Mutational analysis of a minibinder against a streptococcal HIT protein

The target is a histidine triad (HIT) nucleotide-binding protein from Streptococcus.

Target sequence: MIDCIFCKIIAGDIPAAKVYEDEAVLAFLDISQVTPGHTLVVPKQHFRNLLEMDGSSSSQLFERVPQIARKVMKATGAAGMNIINNNEEIAGQTVFHTHVHLAPRYDENDDLKLTFVAHEPDFSELSRLAAEISQAID

Starting binder sequence: SREKRLRREDVDLRHTIRNALRLLEYAKQLIEEVIEDPEGTEAELAKLVQGFKNVAKLVVDSKARLAEVRALQ

In silico complex, binder last:
């Protein structure tokens, strides 16, 4: 088993700038501060990412996220917020313990860059893909 | 497969090392701040030094495991 940075932060073995804690979650500032107030919310129980979490554990995490996000918004005076969860390296995950980014937004020129490239619609492929996904067994 | 698990572990370890190295710098900064703080205590300093040691151990252990993983690939 790989030693987990976030488990060590939760245990108090590695320092962090904590902003919220209860029996199920811990929230602390991301040291990179992509935008001022950039916060991570993590479940205290170790899961590699959201794709490995059961419904109960994921519900405990996400029922706390809006309250923590509102605290961050109020303290920073941000105009908005991106709430981001990355699952696996290809999607940007670099610490393999589930974490939700709370990234405050201030204007169009801040340092959080999200780029989406839209494609021409293919409505028959859309229908085929929707059926394939809805019928997939997890 | 065994090959997939080793490649996944390689990826995970590389990121752990990089993130832990950044945390070493943060932990060092926290220690320096306590040393320069007139209200800093020996107990506070000892806790932060232990935190630095814990991060350093994570780097060393992760690098050793990465070398093992790469030898198996």
């Amino acid at each position: 088993m790989i030693d987990c940075i976030f488990c060590k932060i939760i245990a108090g073995d590695i320092p962090a700038a904590k902003v919220y804690e209860d029996e199920a979650v811990l929230a602390f500032l991301d040291i990179s501060q992509v935008t001022p107030g950039h916060t991570l919310v993590v479940p205290k129980q170790h899961f590699r990412n959201l794709l490995e979490m059961d419904g109960s554990s994921s519900s405990q995490l996400f029922e706390r996220v809006p309250q923590i996000a509102r605290k961050v918004m109020k303290a920073t005076g941000a105009a908005g917020m991106n709430i981001i969860n990355n699952n696996e390296e290809i999607a940007g995950q670099t610490v393999f313990h589930t974490h939700v980014h709370l990234a405050p937004r201030y204007d169009e020129n801040d340092d959080l860059k999200l780029t989406f490239v839209a494609h021409e619609p293919d409505f028959s492929e859309l229908s085929r893909l929707a059926a394939e996904i809805s019928q997939a067994i997890d | 497969s065994r090959e997939k698990r080793l490649r996944r572990e390689d990826v995970d370890l590389r990121h752990t090392i990089r993130n832990a190295l950044r945390l070493l710098e943060y932990a060092k900064q926290l220690i320096e701040e306590v040393i320069e703080d007139p209200e800093g205590t020996e107990a506070e300093l000892a806790k932060l030094v232990q935190g630095f040691k814990n991060v350093a151990k994570l780097v060393v252990d992760s690098k050793a495991r990465l070398a093992e993983v790469r030898a198996l690939q």

All structures and outcomes are computed predictions, and none has been confirmed by experiment.

1. Val11Glu + Leu23Gln + Tyr26Lys ranks as a large loss in predicted binding relative to the starting design. In the starting binder, these helix 1 residues rest against the target: Val11 on Glu89, Leu23 on Ile5 and Ile31, and Tyr26 on Ile31. The variant cannot be placed reliably. Polar groups beside the isoleucines and an acid beside Glu89 are both plausible causes. The starting design remains the incumbent.

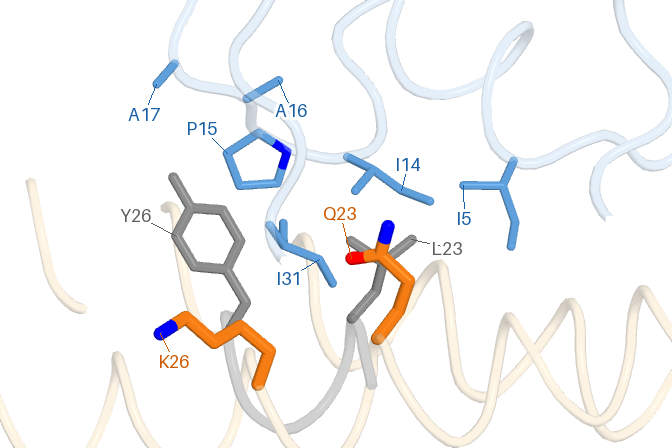
Leu23Gln and Tyr26Lys near target Ile5, Ile14 and Ile31, with old side chains in gray, new ones in orange and target residues in blue. In every panel, a dashed line is a polar contact in that particular model; the text counts only contacts that most of the models share.

2. With Asp12Glu + His15Tyr applied, predicted binding is enhanced. The longer Glu12 keeps the salt bridge to target Arg48 and the packing on Phe96, and also reaches Ile2. Tyr15 preserves the histidine's hydrogen bond to target Glu89 and its packing on Glu89 and Thr94. Greater reach may outweigh two lost contacts, from binder Arg8 to target Glu52 and from binder Val11 to target Glu89. Both mutations enter the incumbent, their individual contributions unresolved.

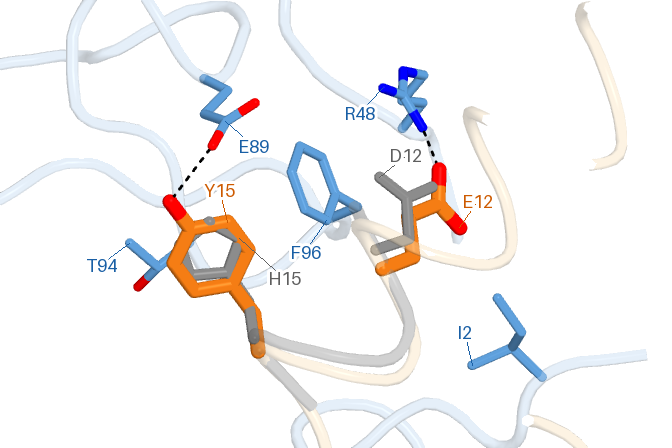
His15Tyr and Asp12Glu with target Ile2, Arg48, Glu89, Thr94 and Phe96.

3. For the Leu13Ala + Tyr15His + Val60Ala variant, predicted binding deteriorates sharply, and no dependable binding mode emerges. Alanine shortens a side chain that packs on target Ile2, while histidine replaces the tyrosine bonded to target Glu89. Val60, in helix 2, has no stable target contact but could support the fold. Since the starting binder docks with His15, that reversion alone seems an insufficient explanation.

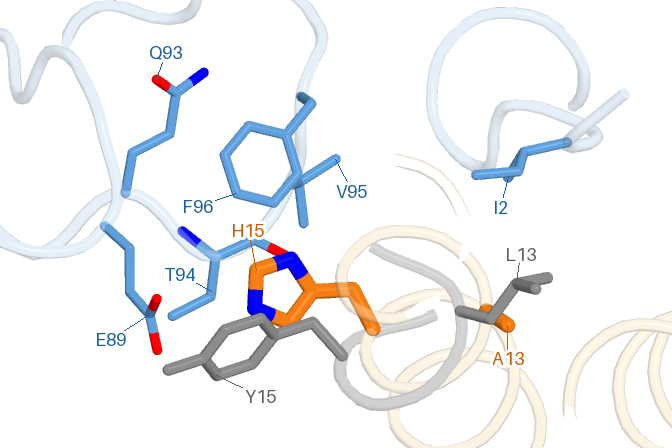
Tyr15His and Leu13Ala laid onto the earlier design's pose, near target Ile2, Glu89, Thr94 and Phe96.

4. Arg8Ser + Arg22Leu lowers predicted binding relative to the incumbent. Binder Arg8 packs on target Arg48 despite their shared charge, and serine here makes no lasting contact. Arg22 grazes target Ile31 and Ser32, whereas leucine grazes only Ile31. Binder Leu23 and Tyr26 gain packing on target Ile31 and Ala16, respectively, but in this arrangement that apparently fails to offset what is lost.

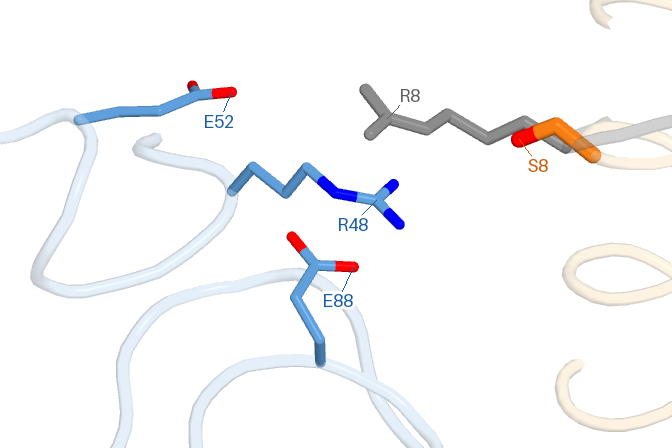
Arg8Ser with target Arg48, Glu52 and Glu88.

5. Leu23Lys + Leu30Phe + Val55Ile amounts to a large predicted loss, with no reliable placement on the target. In the incumbent, these three residues cover target Ile5, Pro15 and Ile14, respectively. Phenylalanine and isoleucine add bulk but remain nonpolar, whereas lysine brings a charge to a hydrophobic surface. As in step 1, a polar residue at binder position 23 is a likely, though not isolated, cause.

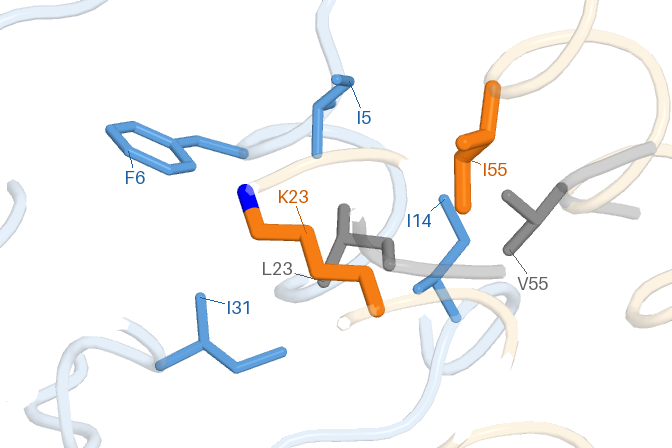
Leu23Lys and Val55Ile with target Ile5, Phe6, Ile14 and Ile31.

6. With Asn19Gln + Arg22Leu applied, binding is expected to be greatly reduced. Binder Asn19 hydrogen-bonds to the backbone of target Thr94; the longer glutamine gives this up and only brushes Ile5 and Ile31. Binder Leu22 settles on target Ile31, but Tyr15 loses its hydrogen bond and packing with target Glu89 while gaining Val95. The loss of both hydrogen bonds without a replacement may account for the decline.

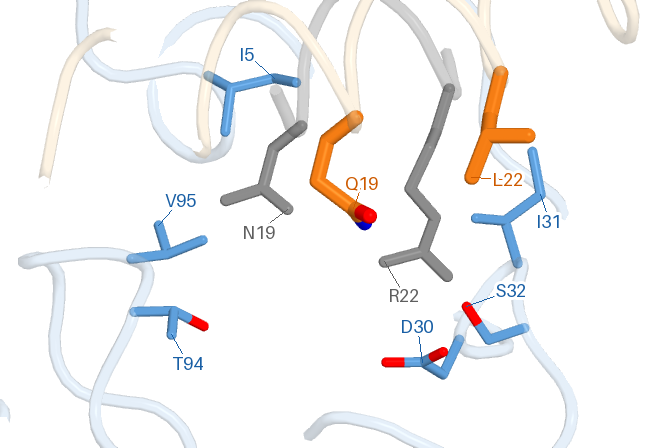
Asn19Gln and Arg22Leu with target Ile5, Ile31, Ser32, Thr94 and Val95.

7. For the Glu9Lys + Arg22Leu variant, predicted binding weakens. The charge reversal at binder position 9 removes packing on target Ile2, and Leu22 makes only marginal contact with target Ile31. Meanwhile, binder Val11 regains target Glu89, and binder Leu23 adds target Ile14 and Ile31. These mixed changes do not clearly explain the outcome.

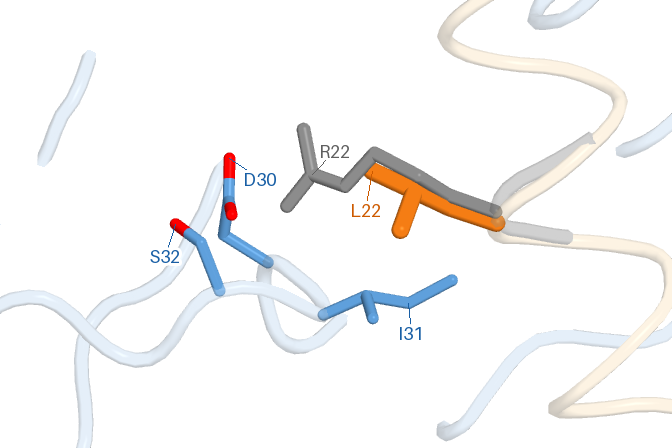
Arg22Leu with target Asp30, Ile31 and Ser32.

8. Leu30Gly + Leu58Val leaves predicted binding about level with the incumbent. Glycine gives up the packing on target Pro15. In helix 2, the shorter Val58 retains target Asp3 and Lys8 but no longer reaches Ile5. Binder Leu23 picks up target Ile31, which may compensate. The lost contacts appear dispensable in this background, but the pair is not adopted.

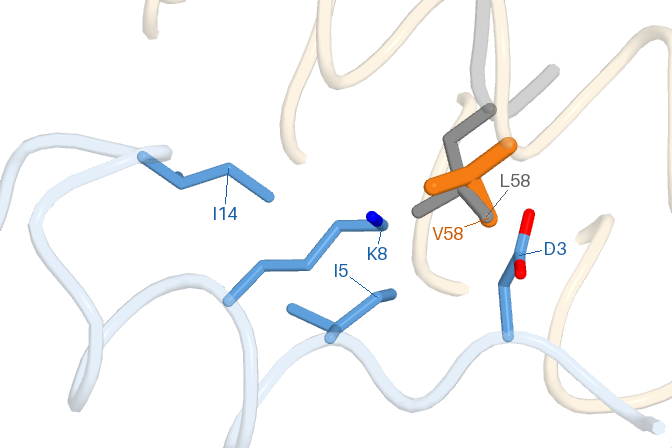
Leu58Val with target Asp3, Ile5, Lys8 and Ile14.

9. Arg8Tyr + Glu12Asp + Tyr15Arg + Asn19Val registers as a severe loss in predicted binding, and the complex is not modelled with confidence. The mutations run along one face of helix 1, which in the incumbent engages target Arg48, Phe96, Glu89 and Thr94. Valine has no side-chain group to bond to the Thr94 backbone, and arginine removes the ring beside Glu89. Disturbing all these neighboring contacts together probably leaves too little to locate the helix.

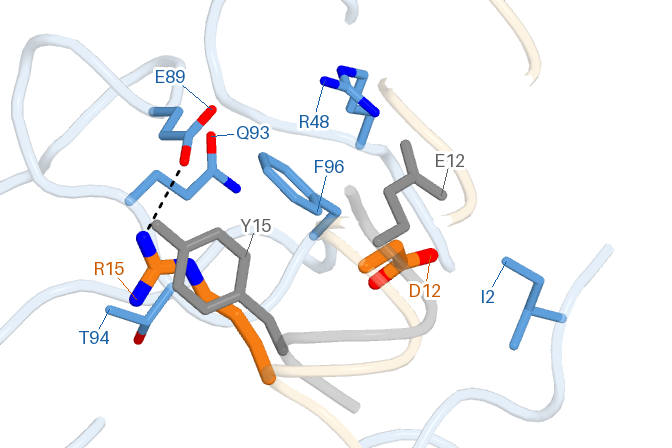
Tyr15Arg and Glu12Asp with target Arg48, Glu89, Thr94 and Phe96.

10. With Glu9Gln + Asn19Gln + Leu30Trp applied, modelled binding is strengthened. Gln9 releases target Ile2, and Gln19 trades the Thr94 backbone bond for glancing contacts with target Ile5, Thr94 and Val95. Trp30 packs on target Pro15, as leucine does. The benefit may lie elsewhere: binder Arg8 recovers its salt bridge to target Glu52, and binder Val11 and Leu13 gain target Phe96 and Asp3, although Leu23 leaves target Ile5. Unlike in step 6, Gln19 coexists with the bond from Tyr15 to target Glu89. All three mutations are carried forward.

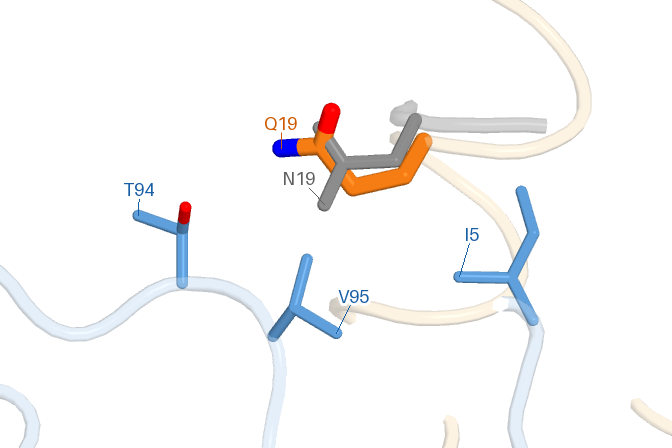
Asn19Gln with target Ile5, Thr94 and Val95.

11. For the Tyr15Asn + Gly51Ile variant, predicted binding falls steeply. Asn15 still hydrogen-bonds to target Glu89 and touches Thr94 and Phe96, but no longer packs on Glu89. In helix 2, Gly51 lies close to target Asp13, Ile14 and Pro15. Isoleucine here takes over Pro15, and binder Trp30, Leu48 and Phe52 all lose contact with it. The branched side chain may act as a wedge, although the missing tyrosine ring could also contribute.

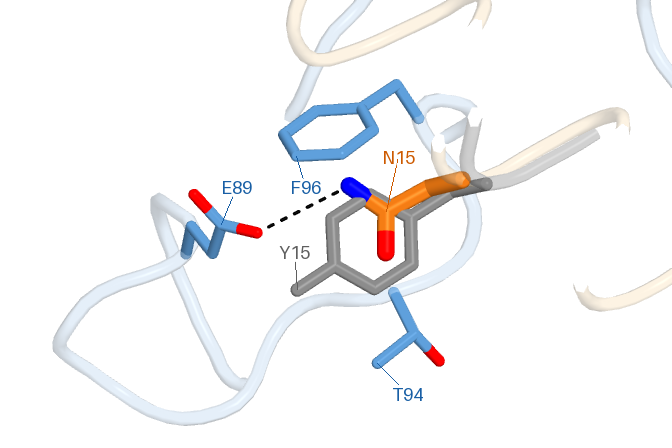
Tyr15Asn with target Glu89, Thr94 and Phe96.

12. Arg8Ser + Gln9Glu + Arg22Leu puts predicted binding far below the incumbent. Ser8 barely reaches target Arg48 and cannot keep the salt bridge to Glu52. Binder position 9 has no persistent contact in either form, and Leu22 gains target Ile31. Binder Leu13, Thr16 and Arg65 lose contacts with target Asp3, while binder Asp61 approaches it with like charge. This deterioration around Asp3 plausibly adds to the loss.

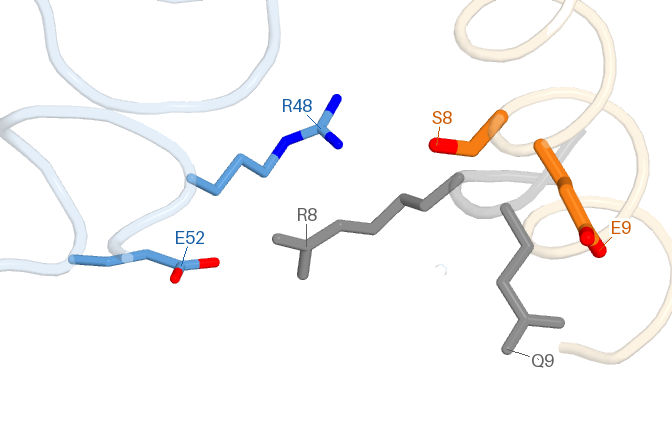
Arg8Ser and Gln9Glu with target Arg48 and Glu52.

13. Arg8Lys + Val11Thr + Phe52Trp + Arg65Glu counts as a large loss for predicted binding. Lys8 remains beside the positive target Arg48 but lacks the offsetting salt bridge to Glu52. Thr11 and Trp52 preserve packing on target Phe96 and Pro15, respectively. In helix 2, Glu65 turns a salt bridge with target Asp3 into a like-charge encounter. The two electrostatic changes are the most likely causes.

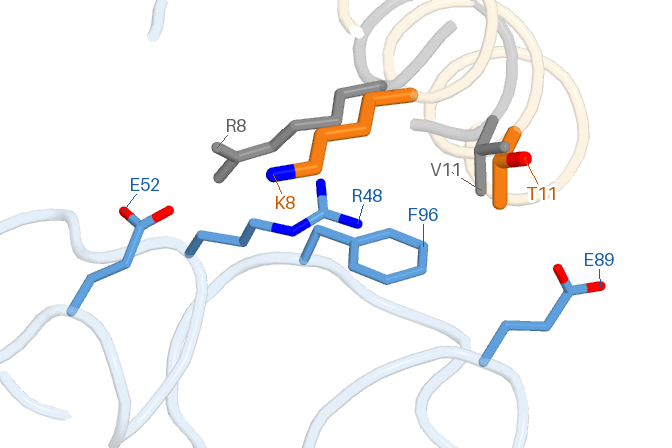
Arg8Lys and Val11Thr with target Arg48, Glu52, Glu89 and Phe96.

14. With Arg8Ser + Trp30Lys + Glu39Asp + Arg65Lys applied, predicted binding is much reduced. The binder shifts, and Ser8 leaves target Arg48 and Glu52 to hydrogen-bond to Glu89 and pack on Phe96. Lys30 loses target Pro15, Lys65 loses target Asp3, and binder loop position 39 stays out of contact. Binder Glu12 exchanges its salt bridge to target Arg48 for a bond to the Phe96 backbone. The new contacts seem insufficient to replace those lost along both helices.

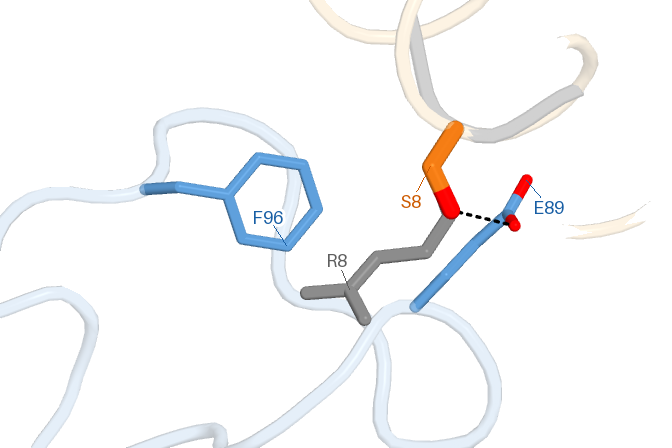
Arg8Ser with target Glu89 and Phe96, the old binder laid onto the new pose.

15. For the Val11Tyr + Tyr15Val + Thr16Ser + Leu48Ser variant, computed binding declines heavily. Tyr11 keeps target Phe96, adds Glu89 and bonds to the Gln93 backbone. However, Val15 retains only target Thr94, Ser16 loses the threonine's bond to the target Asp3 backbone, and Ser48 releases target Pro15, as does binder Phe52. An aromatic ring at position 11 apparently cannot make up for three smaller side chains.

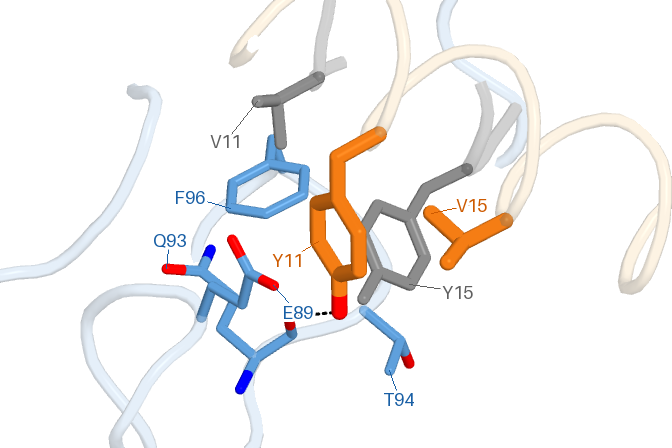
Val11Tyr and Tyr15Val with target Glu89, Gln93, Thr94 and Phe96.

16. Glu12Asp + Tyr15His + Gln19Asn + Trp30Leu moves predicted binding down from the incumbent. All four restore starting residues. Asp12 keeps the salt bridge to target Arg48, His15 matches the tyrosine's contacts, Asn19 recovers the target Thr94 backbone bond, and Leu30 still covers target Pro15. These contacts give little reason for a decline, although binder Leu13 and Thr16 do lose target Asp3. The step 10 design is retained.

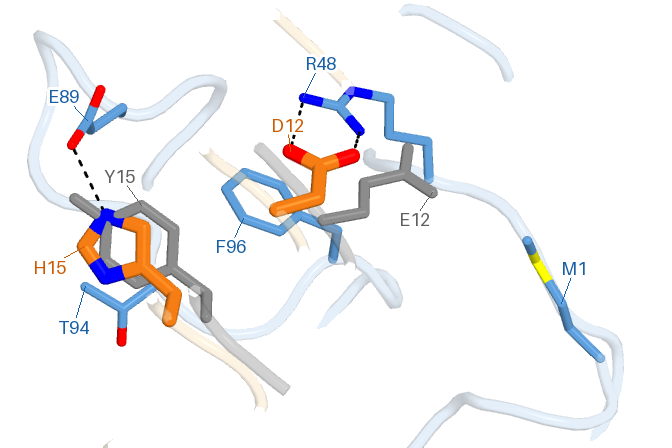
Tyr15His and Glu12Asp with target Arg48, Glu89, Thr94 and Phe96.

17. Arg8Ser + Leu21Pro + Arg22Leu + Trp30Leu emerges as a gain in predicted binding, and all four mutations are adopted. The binder repositions. Ser8 replaces the like-charge pairing with target Arg48 by a hydrogen bond and packs on Phe96. Leu22 covers target Ile31, Leu30 keeps target Pro15, and binder Lys4 gains a salt bridge to target Glu88, though it also nears Arg48. Binder Glu12 loses its salt bridge to target Arg48, and Tyr15 its bond to target Glu89. Pro21 has no stable target contact, but proline can bend a helix. This might explain why Ser8 and Leu22 fare better than in steps 4 and 12, although no variant isolates the effect.

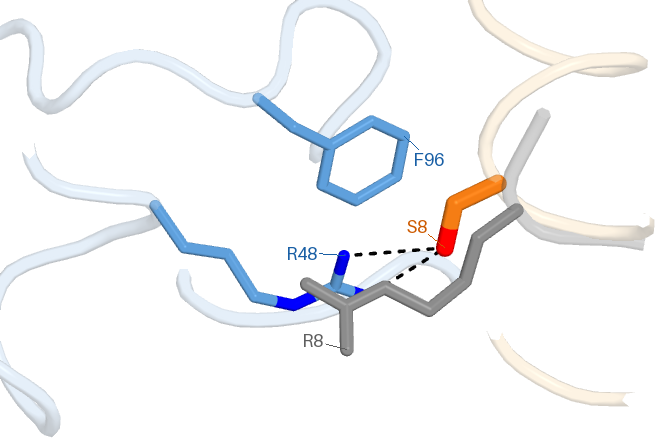
Arg8Ser with target Arg48 and Phe96, the old binder laid onto the new pose.

The step 17 design is the best overall, with a confidently modelled interface and predicted binding far above that of the starting design. It carries Arg8Ser + Glu9Gln + Asp12Glu + His15Tyr + Asn19Gln + Leu21Pro + Arg22Leu.

Final binder sequence: SREKRLRSQDVELRYTIRQAPLLLEYAKQLIEEVIEDPEGTEAELAKLVQGFKNVAKLVVDSKARLAEVRALQ

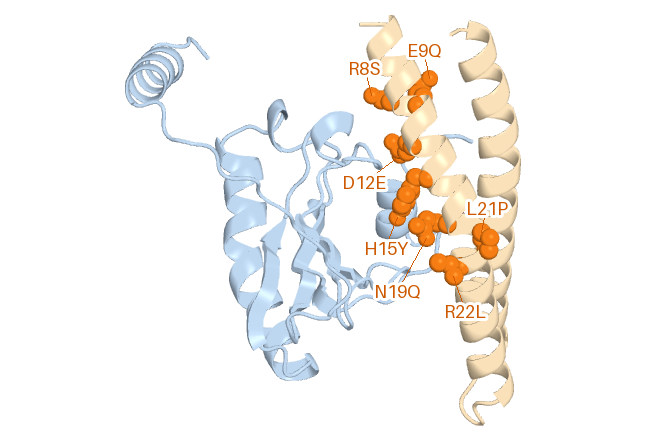
The final complex, with the target in pale blue, the binder in pale orange and side chains that differ from the start as orange spheres.

The predictions favor a binder that covers two nonpolar regions of the target. At the first, target Thr94, Val95 and Phe96 take a small residue at binder position 8, valine at 11, glutamate at 12 and tyrosine at 15. At the second, hydrophobic side chains are preferred: binder Leu22 and Tyr26 on target Ile31, Tyr26 also on target Pro15, Ala16 and Ala17, and Leu30 on Pro15. Binder Leu13, Val55 and Leu58 extend the coverage to target Ile2, Ile14 and Ile5, respectively, although positions 30 and 58 tolerate trimming in one earlier background.

Polar partners complete the modelled interface. Binder Lys4 and Arg7 pair with target Glu88 and Glu89. Binder Ser8, Glu12, Gln19 and Asn54 hydrogen-bond, in that order, to target Arg48, the Phe96 backbone, Ser32 and the Asp13 backbone.

The predictions disfavor variants with polar residues at binder position 23, replacements for Tyr15, bulk at position 51 or an acid at position 65 facing target Asp3. Each of these appears only alongside other mutations, so the attributions remain inferences. Ser8, Gln19 and Leu22 occur in both higher- and lower-ranked variants, and are favored only in a suitable combination.